# Tuning an antibody against an Rrf2 family regulator

The starting design is an antibody Fv, made of heavy chain (HC) and light chain (LC) variable domains. It sits across helices and a neighbouring loop of its target, an Rrf2 family transcriptional regulator from Caldisericota. All structures and binding outcomes here come from computation, not measurement.

Target sequence: MVITSLEGYALRALVYIALKENKKASVSEIAEKNGISFSYILRICSTLREKGILESNKGRKGGYTLKRDPSTISLLEVVKAVGKDSIEIKCDFGKNKAANCYNIDCMLMPEWKKIKIKFNNLMSDIKLSNFIQGGLNASPANKGC

Starting design: VH: QVQLQESGPGLVKPSETLSLTCTVSGFSVSDYSWHWVRQAPGKGLEWLGVIDDQGNTDYNTPFTSRLTISVDTSKNQFSLKLSSVTAADTAVYYCARNVITTFDHWGQGTLVTVSS VL: EIVLTQSPDFQSVTPKEKVTITCRASQSVIYFLHWYQQKPDQSPKLLIKHATILESGIPSRFSGSGSGTDFTLTINSLEAEDAATYYCQQSWKYPRTFGQGTKLEIK

The two are predicted to dock like this:
Amino acid sequence: MVITSLEGYALRALVYIALKENKKASVSEIAEKNGISFSYILRICSTLREKGILESNKGRKGGYTLKRDPSTISLLEVVKAVGKDSIEIKCDFGKNKAANCYNIDCMLMPEWKKIKIKFNNLMSDIKLSNFIQGGLNASPANKGC
Amino acid sequence: QVQLQESGPGLVKPSETLSLTCTVSGFSVSDYSWHWVRQAPGKGLEWLGVIDDQGNTDYNTPFTSRLTISVDTSKNQFSLKLSSVTAADTAVYYCARNVITTFDHWGQGTLVTVSS
Amino acid sequence: EIVLTQSPDFQSVTPKEKVTITCRASQSVIYFLHWYQQKPDQSPKLLIKHATILESGIPSRFSGSGSGTDFTLTINSLEAEDAATYYCQQSWKYPRTFGQGTKLEIK
């Protein structure tokens, strides 16, 4: 699976912060408002800070803010930050586990690498600003009196 | 149908405190963030500050030492106090509701004149 | 602070014509740019939110476009009731800021 719940939660947290009036949110606020466990959001925000996507602010009213312009943050960058590459090919054969699944030169690996590159390019072209625009288009005006 | 109505004195003497109240109907004041915006006669719009649904405030830089925004949930109101006023503070004062970072509802505005 | 510069400051227009008003931000506001209409002695009224989204109840002759630093409000086939001052406003950062305004008058 290329996209898991962990990557989805990371995107929800980032979009939530961007939609906030003051562009800042604590871990407990993000967790509560999005129905995601505190421990998941804590780990996600810490990881996104380490990768230079979020920054933390100290103090009683501390929280996380976006460190970079969302148009410069790709979906691929988020996926790699909190998860793994889009496709992961695993082999587990005890003695020769360094070999590509069945032997040293797996005959399928060249095509798997091409496929992985295509997925990575697709995700690199999609930006966090696209997800933010989508969140803005989910109209709160439908909740007017 | 959200309705916002500013109220307060229309005339304030220099060096005194300008005090305005915005009465909210249709929704609870505790469910949204609320802003004050002013407009000097013949001039553009100037953002003053905000109080959010948790009571946190943020003020425009020129006003940080003079401006207080507060909420009274029992009366469903929020208020503005601007101390040490001068003639430069003469303006129409608007209260506004914020939804997803936009001001979707505005009060009618109230003119406050600062004059001796 | 993010400075918003509108163009033009003033425009006198004939009914039924297309009107274009621009707003340029001193730094990127992404999609967090809004347009308000203000008629004399009235409060501002939200027209376009988040660069492109038409507010409920606003006529479809109004539209918005742009992202980042350059934004446009368009009125297709101007009506007499559209004579007003128009403001852009950004909500990406505090302090919230407005453009200086564009006054439209009817010939």

Numbering is sequential along each chain, without an antibody numbering scheme. Binder residues carry an HC or LC label.

In the target's loop, Glu21 takes hydrogen bonds from HC Ser33, HC His35, HC Asn98 and LC Tyr94. Nearby, target Lys23 lies against LC Phe32 and LC Trp92. The light chain also covers the target's helical residues Pro70, Gln133 and Leu136, while HC Asn56 reaches target Lys61.

Each round edits the best design so far, called the reference, and is judged against it.

## 1. LC F32W

What happens when LC Phe32, in CDR-L1, becomes tryptophan?

Prediction: The variant is expected to be a far weaker binder. The phenylalanine nestles against target Lys23, Ile132 and Leu136, whereas the tryptophan version cannot be placed reliably on the target. The space may be too tight for a double ring.

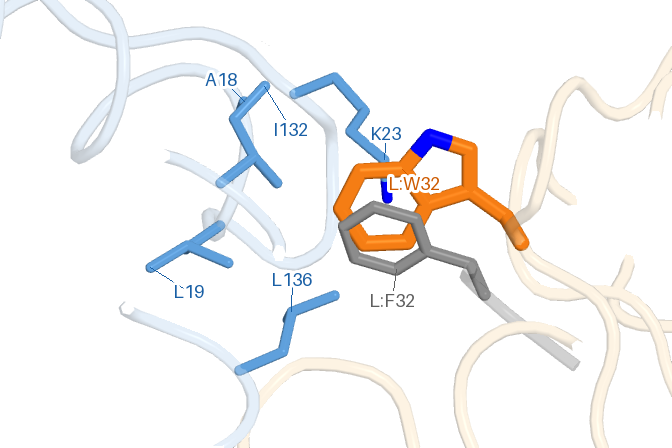
LC F32W near target Lys23, Ile132 and Leu136, with the old side chain gray, the new one orange and target residues blue. These views use one predicted model apiece and draw its polar contacts as dashes; some don't hold up in repeat predictions, and the text doesn't count them.

## 2. LC unchanged, HC N56E

Does it matter if HC Asn56, in CDR-H2, becomes glutamate?

Prediction: Binding is expected to stay about the same, so the start remains the reference. Asparagine touches target Lys61 and hydrogen-bonds to it; glutamate keeps the touch but loses the bond. Attraction between opposite charges may offset that loss.

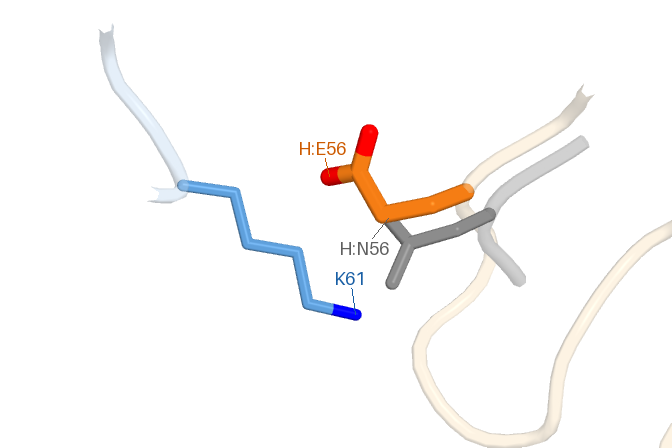
HC N56E beside target Lys61.

## 3. HC N56E and LC I30V

What if HC N56E is paired with LC I30V in CDR-L1?

Prediction: The pair is expected to make a stronger binder, and both edits enter the reference. HC Glu56 again rests on target Lys61 without the hydrogen bond. LC Val30 keeps the isoleucine's contact with target Pro70 and adds target Ser129. Since HC N56E alone changes little, the gain plausibly comes from a neater fit of the smaller valine, though the edits may depend on each other.

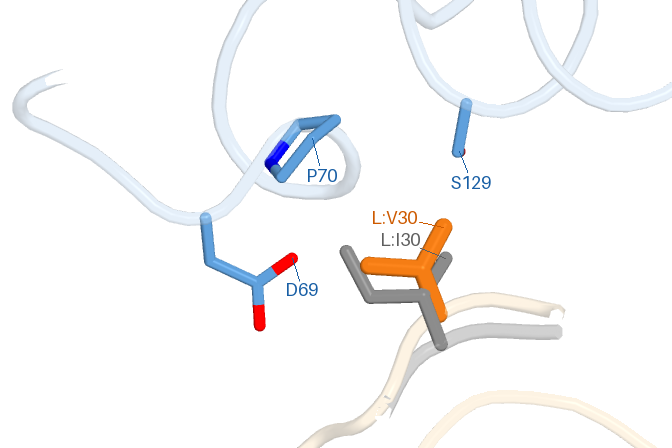
LC I30V with target Asp69, Pro70 and Ser129.

## 4. LC W92D

How does the design respond to aspartate in place of LC Trp92, in CDR-L3?

Prediction: A much weaker binder is expected. Tryptophan spreads its ring over target Lys23 and Pro70, and with aspartate no convincing complex emerges. A short, charged side chain probably cannot replace that broad surface, even with a lysine close by.

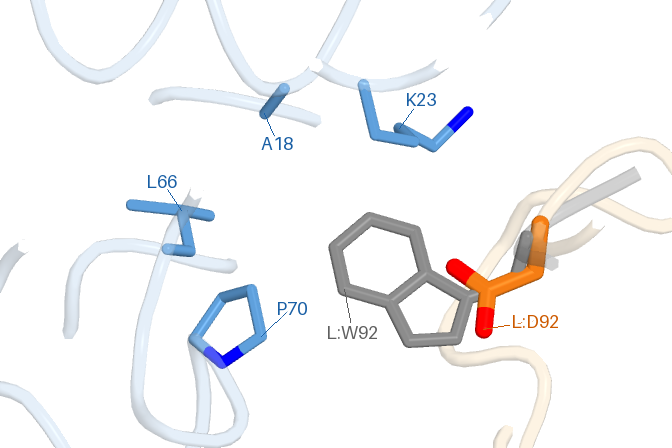
LC W92D among target Ala18, Lys23, Leu66 and Pro70.

## 5. LC V30P

What does proline do in place of LC Val30?

Prediction: This design is expected to bind far more weakly, so valine stays. Valine meets target Pro70 and Ser129, while the proline variant has no dependable bound arrangement. Proline is similar in size but restricts the backbone and lacks an amide hydrogen, so it may distort CDR-L1.

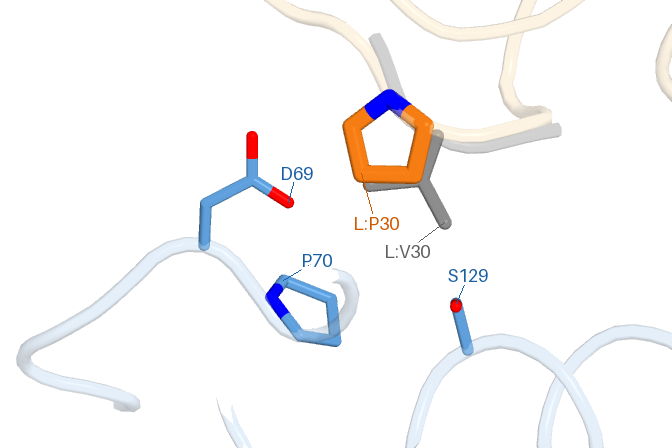
LC V30P near target Asp69, Pro70 and Ser129.

## 6. HC I100L

Does swapping HC Ile100 for leucine in CDR-H3 make a difference?

Prediction: The leucine variant is expected to be a stronger binder and becomes the reference. Isoleucine touches target Ala141 and Asn142; leucine keeps the alanine and trades the asparagine for target Leu136. Moving the branch point outward seems to bring this hydrophobic side chain to a more suitable partner.

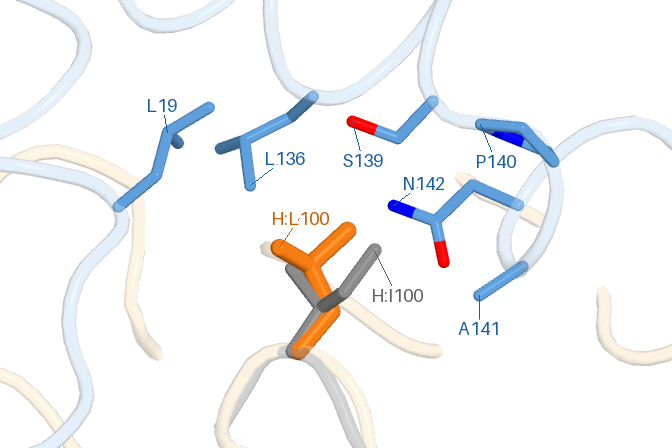
HC I100L with target Leu19, Leu136, Ala141 and Asn142.

## 7. LC W92V

What about valine at LC Trp92?

Prediction: Here the expectation is a far weaker binder. In the current reference, tryptophan spans target Ala18, Lys23, Leu66 and Pro70. With valine, the antibody's position on the target becomes uncertain. Taken with the aspartate result, this suggests that the site needs a large, flat surface as well as hydrophobicity.

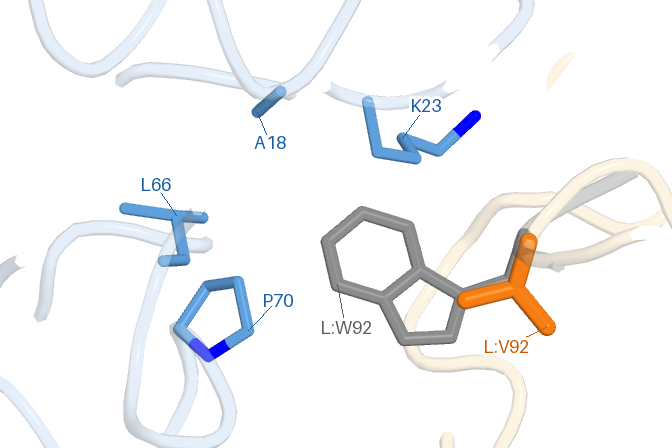
LC W92V facing target Ala18, Lys23, Leu66 and Pro70.

## 8. LC K49Y

How does tyrosine fare at the framework residue LC Lys49?

Prediction: It is expected to give a weaker binder and is not kept. Lysine hydrogen-bonds to target Asn142 and the backbone of target Ala141. Tyrosine instead leans on target Lys143, as does HC Leu100, which leaves target Leu136. LC His50 and LC Ile53 also lose touch with target Asn142. The rigid ring appears to disrupt a polar network near the target's C-terminus.

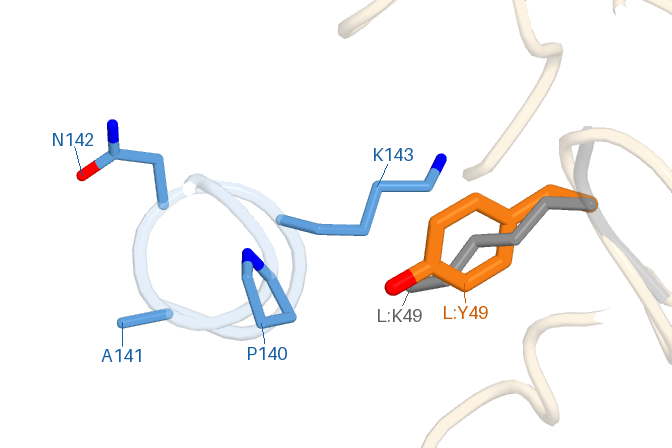
LC K49Y alongside target Pro140, Ala141, Asn142 and Lys143.

## 9. HC E56W

What follows from changing HC Glu56 to tryptophan?

Prediction: The result is expected to be a much weaker binder. In this reference, glutamate forms a salt bridge with target Arg60; the tryptophan variant finds no credible way to sit. Because uncharged asparagine does about as well as glutamate, the likelier problem is hydrophobic bulk beside this basic patch.

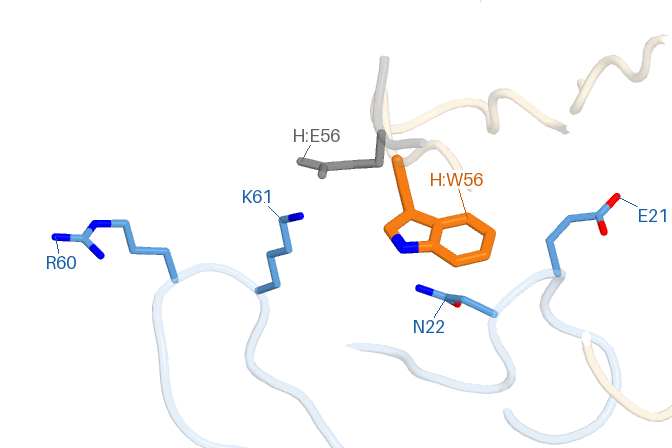
HC E56W with target Glu21, Asn22, Arg60 and Lys61.

## 10. LC F32N and LC Y94H

What if LC Phe32 becomes asparagine while LC Tyr94, in CDR-L3, becomes histidine?

Prediction: Together they are expected to yield a far weaker binder. The phenylalanine contacts target Leu19, Lys23, Ile132 and Leu136, and the tyrosine hydrogen-bonds to target Glu21 while touching target Asn22. The variant gives no trustworthy complex. Lost hydrophobic cover or a shorter reach toward the glutamate could be responsible, but their effects cannot be separated.

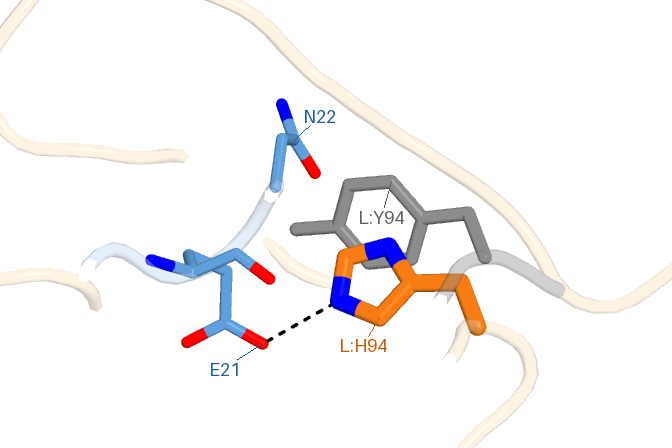
LC Y94H beside target Glu21 and Asn22.

## 11. HC V50W

What is the effect of enlarging HC Val50, in CDR-H2, to tryptophan?

Prediction: A weaker binder is expected, and valine remains. Valine only grazes target Glu21, whereas tryptophan presses against it. LC Arg96 gains a salt bridge to that glutamate, but HC Asn98 loses its close fit against it. The ring may crowd this polar site enough to outweigh the new contacts.

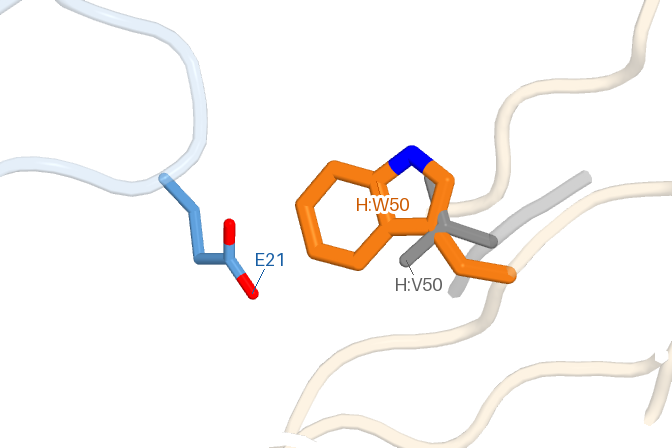
HC V50W next to target Glu21.

## 12. HC N98S

How does shortening HC Asn98 to serine in CDR-H3 play out?

Prediction: This variant is expected to be a stronger binder and takes over as the reference. Serine keeps the hydrogen bond to target Glu21 with less bulk, and LC Arg96 gains a salt bridge there. HC Ser33 now touches that glutamate without bonding to it, HC Leu100 leaves target Leu136, and LC Lys49 loses its bond to target Ala141. Despite those losses, the extra room may let the glutamate settle more comfortably among its partners.

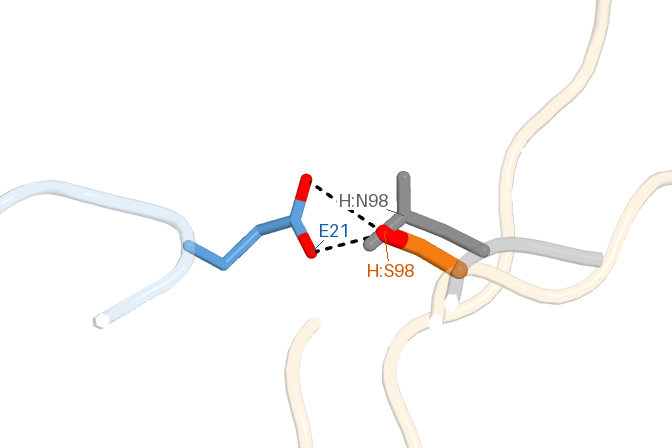
HC N98S beside target Glu21.

## 13. LC unchanged, HC Y32L

What comes of replacing HC Tyr32, in CDR-H1, with leucine?

Prediction: The variant is expected to be a comparable binder, and the reference stands. Neither side chain makes lasting contact with the target, which probably explains the tolerance. Elsewhere, LC Lys49 and LC His50 gain hydrogen bonds to target Ala141 and Asn142 respectively, without evident benefit.

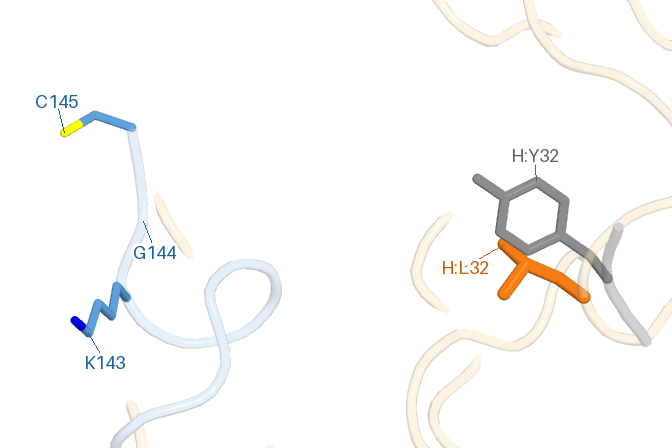
HC Y32L with target Lys143, Gly144 and Cys145.

## 14. HC V50R

What does arginine do in place of HC Val50?

Prediction: The edit is expected to produce a weaker binder and is dropped. Where valine brushes target Glu21, arginine merely brushes target Asn22 and forms no salt bridge. The glutamate gains backbone-mediated hydrogen bonds with HC Thr101 and LC Tyr94 but loses its bond to HC His35. As with tryptophan, a large residue here seems to disturb the site.

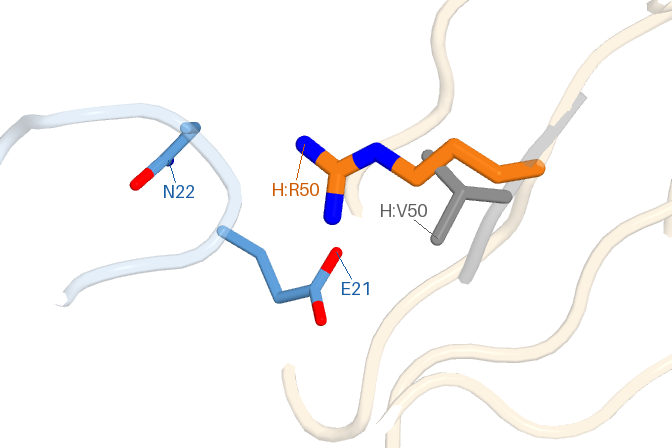
HC V50R near target Glu21 and Asn22.

## 15. HC S98R and LC F32N

How do arginine at HC Ser98 and asparagine at LC Phe32 fare together?

Prediction: The combination is expected to be a far weaker binder. Serine hydrogen-bonds to target Glu21, and phenylalanine lies against target Leu19, Lys23 and Ile132. With both replaced, no reliable binding position appears. Arginine may overfill the glutamate site, and asparagine may leave hydrophobic surface uncovered, but neither edit is tested alone.

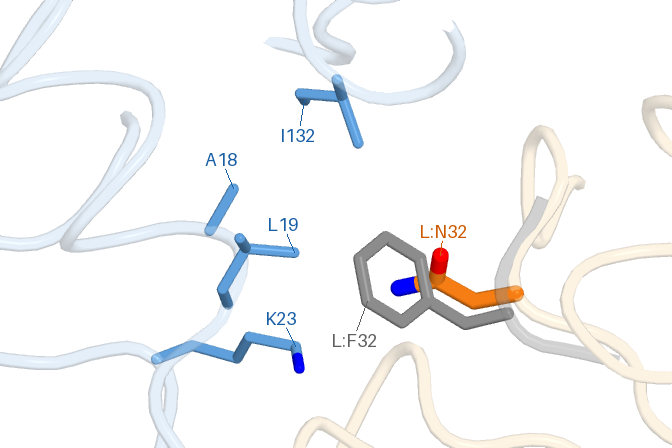
LC F32N, laid onto the reference's pose, with target Ala18, Leu19, Lys23 and Ile132.

## 16. LC Y31L

What happens when LC Tyr31, in CDR-L1, becomes leucine?

Prediction: Expected binding is essentially unchanged, and the edit is not carried forward. Tyrosine touches target Ser129 and Gln133, hydrogen-bonding to the latter. Leucine touches target Gln133 and Ile132, while LC Phe32 loses its own contact with that isoleucine. The gains and losses appear to cancel.

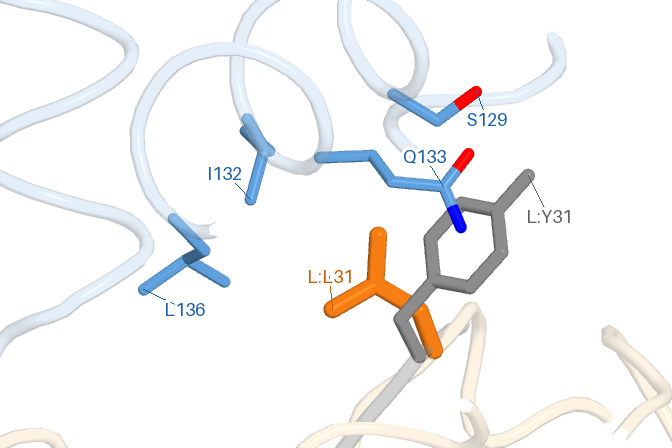
LC Y31L with target Ser129, Ile132, Gln133 and Leu136.

## 17. LC Y31D

And if LC Tyr31 becomes aspartate?

Prediction: A stronger binder is expected, making this the new reference. Aspartate still touches target Gln133, but gives up the hydrogen bond and the contact with target Ser129. LC His50 gains a backbone hydrogen bond to target Gln133 and HC Leu100 returns to target Leu136, although LC Phe32 leaves target Ile132. A short polar side chain may let the neighbouring loops settle against the helix. The contacts show no specific role for its charge.

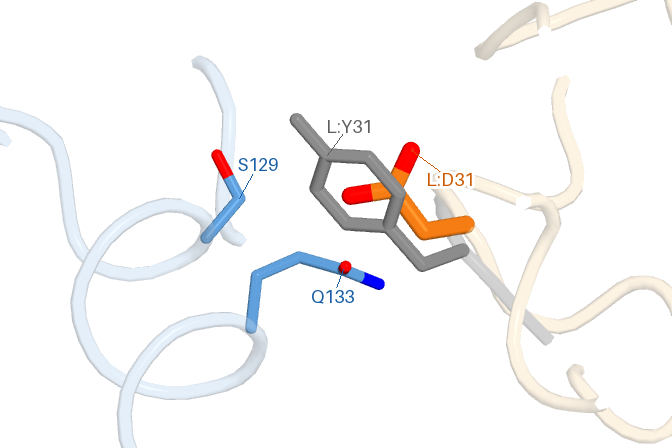
LC Y31D beside target Ser129 and Gln133.

## What this target wants from a binder

The best design comes from round 17 and carries HC N56E, HC N98S, HC I100L, LC I30V and LC Y31D. It is expected to be a far stronger binder than the start, with moderate confidence in its modelled interface.

Final design: VH: QVQLQESGPGLVKPSETLSLTCTVSGFSVSDYSWHWVRQAPGKGLEWLGVIDDQGETDYNTPFTSRLTISVDTSKNQFSLKLSSVTAADTAVYYCARSVLTTFDHWGQGTLVTVSS VL: EIVLTQSPDFQSVTPKEKVTITCRASQSVVDFLHWYQQKPDQSPKLLIKHATILESGIPSRFSGSGSGTDFTLTINSLEAEDAATYYCQQSWKYPRTFGQGTKLEIK

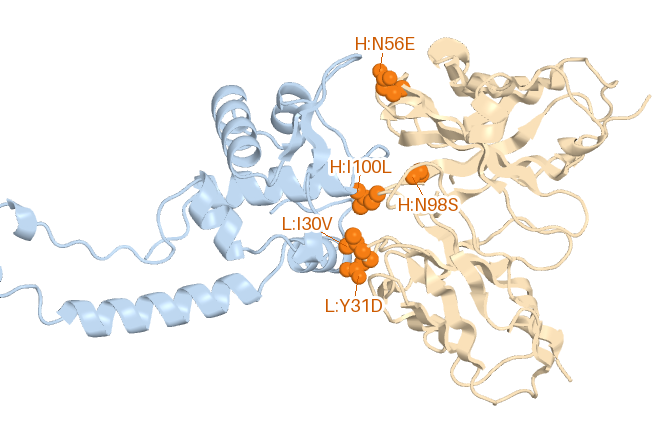
The final complex, with the target pale blue, the binder pale orange and side chains that differ from the start as orange spheres.

The predictions favor an uncrowded polar cradle for target Glu21, with hydrogen bonds from HC Ser33, HC His35, HC Ser98 and LC Tyr94 and a salt bridge from LC Arg96. Small side chains suit this site: serine over asparagine at HC 98, and valine over tryptophan or arginine at HC 50.

Around target Lys23 and Pro70, they favor keeping the aromatic rings of LC Phe32 and LC Trp92, with compact LC Val30 alongside. HC Leu100 supplies a hydrophobic partner for target Leu19 and Leu136, and short LC Asp31 suits the spot beside target Gln133. HC 56 is best kept polar near target Lys61, with which its glutamate forms a salt bridge in the final complex.

The largest predicted losses from single edits come from shrinking LC Trp92, putting tryptophan at LC 32 or HC 56, and placing proline at LC 30. Tyrosine in place of LC Lys49 is also worth avoiding. Overall, the predictions favor modest changes of size and shape around an intact aromatic core.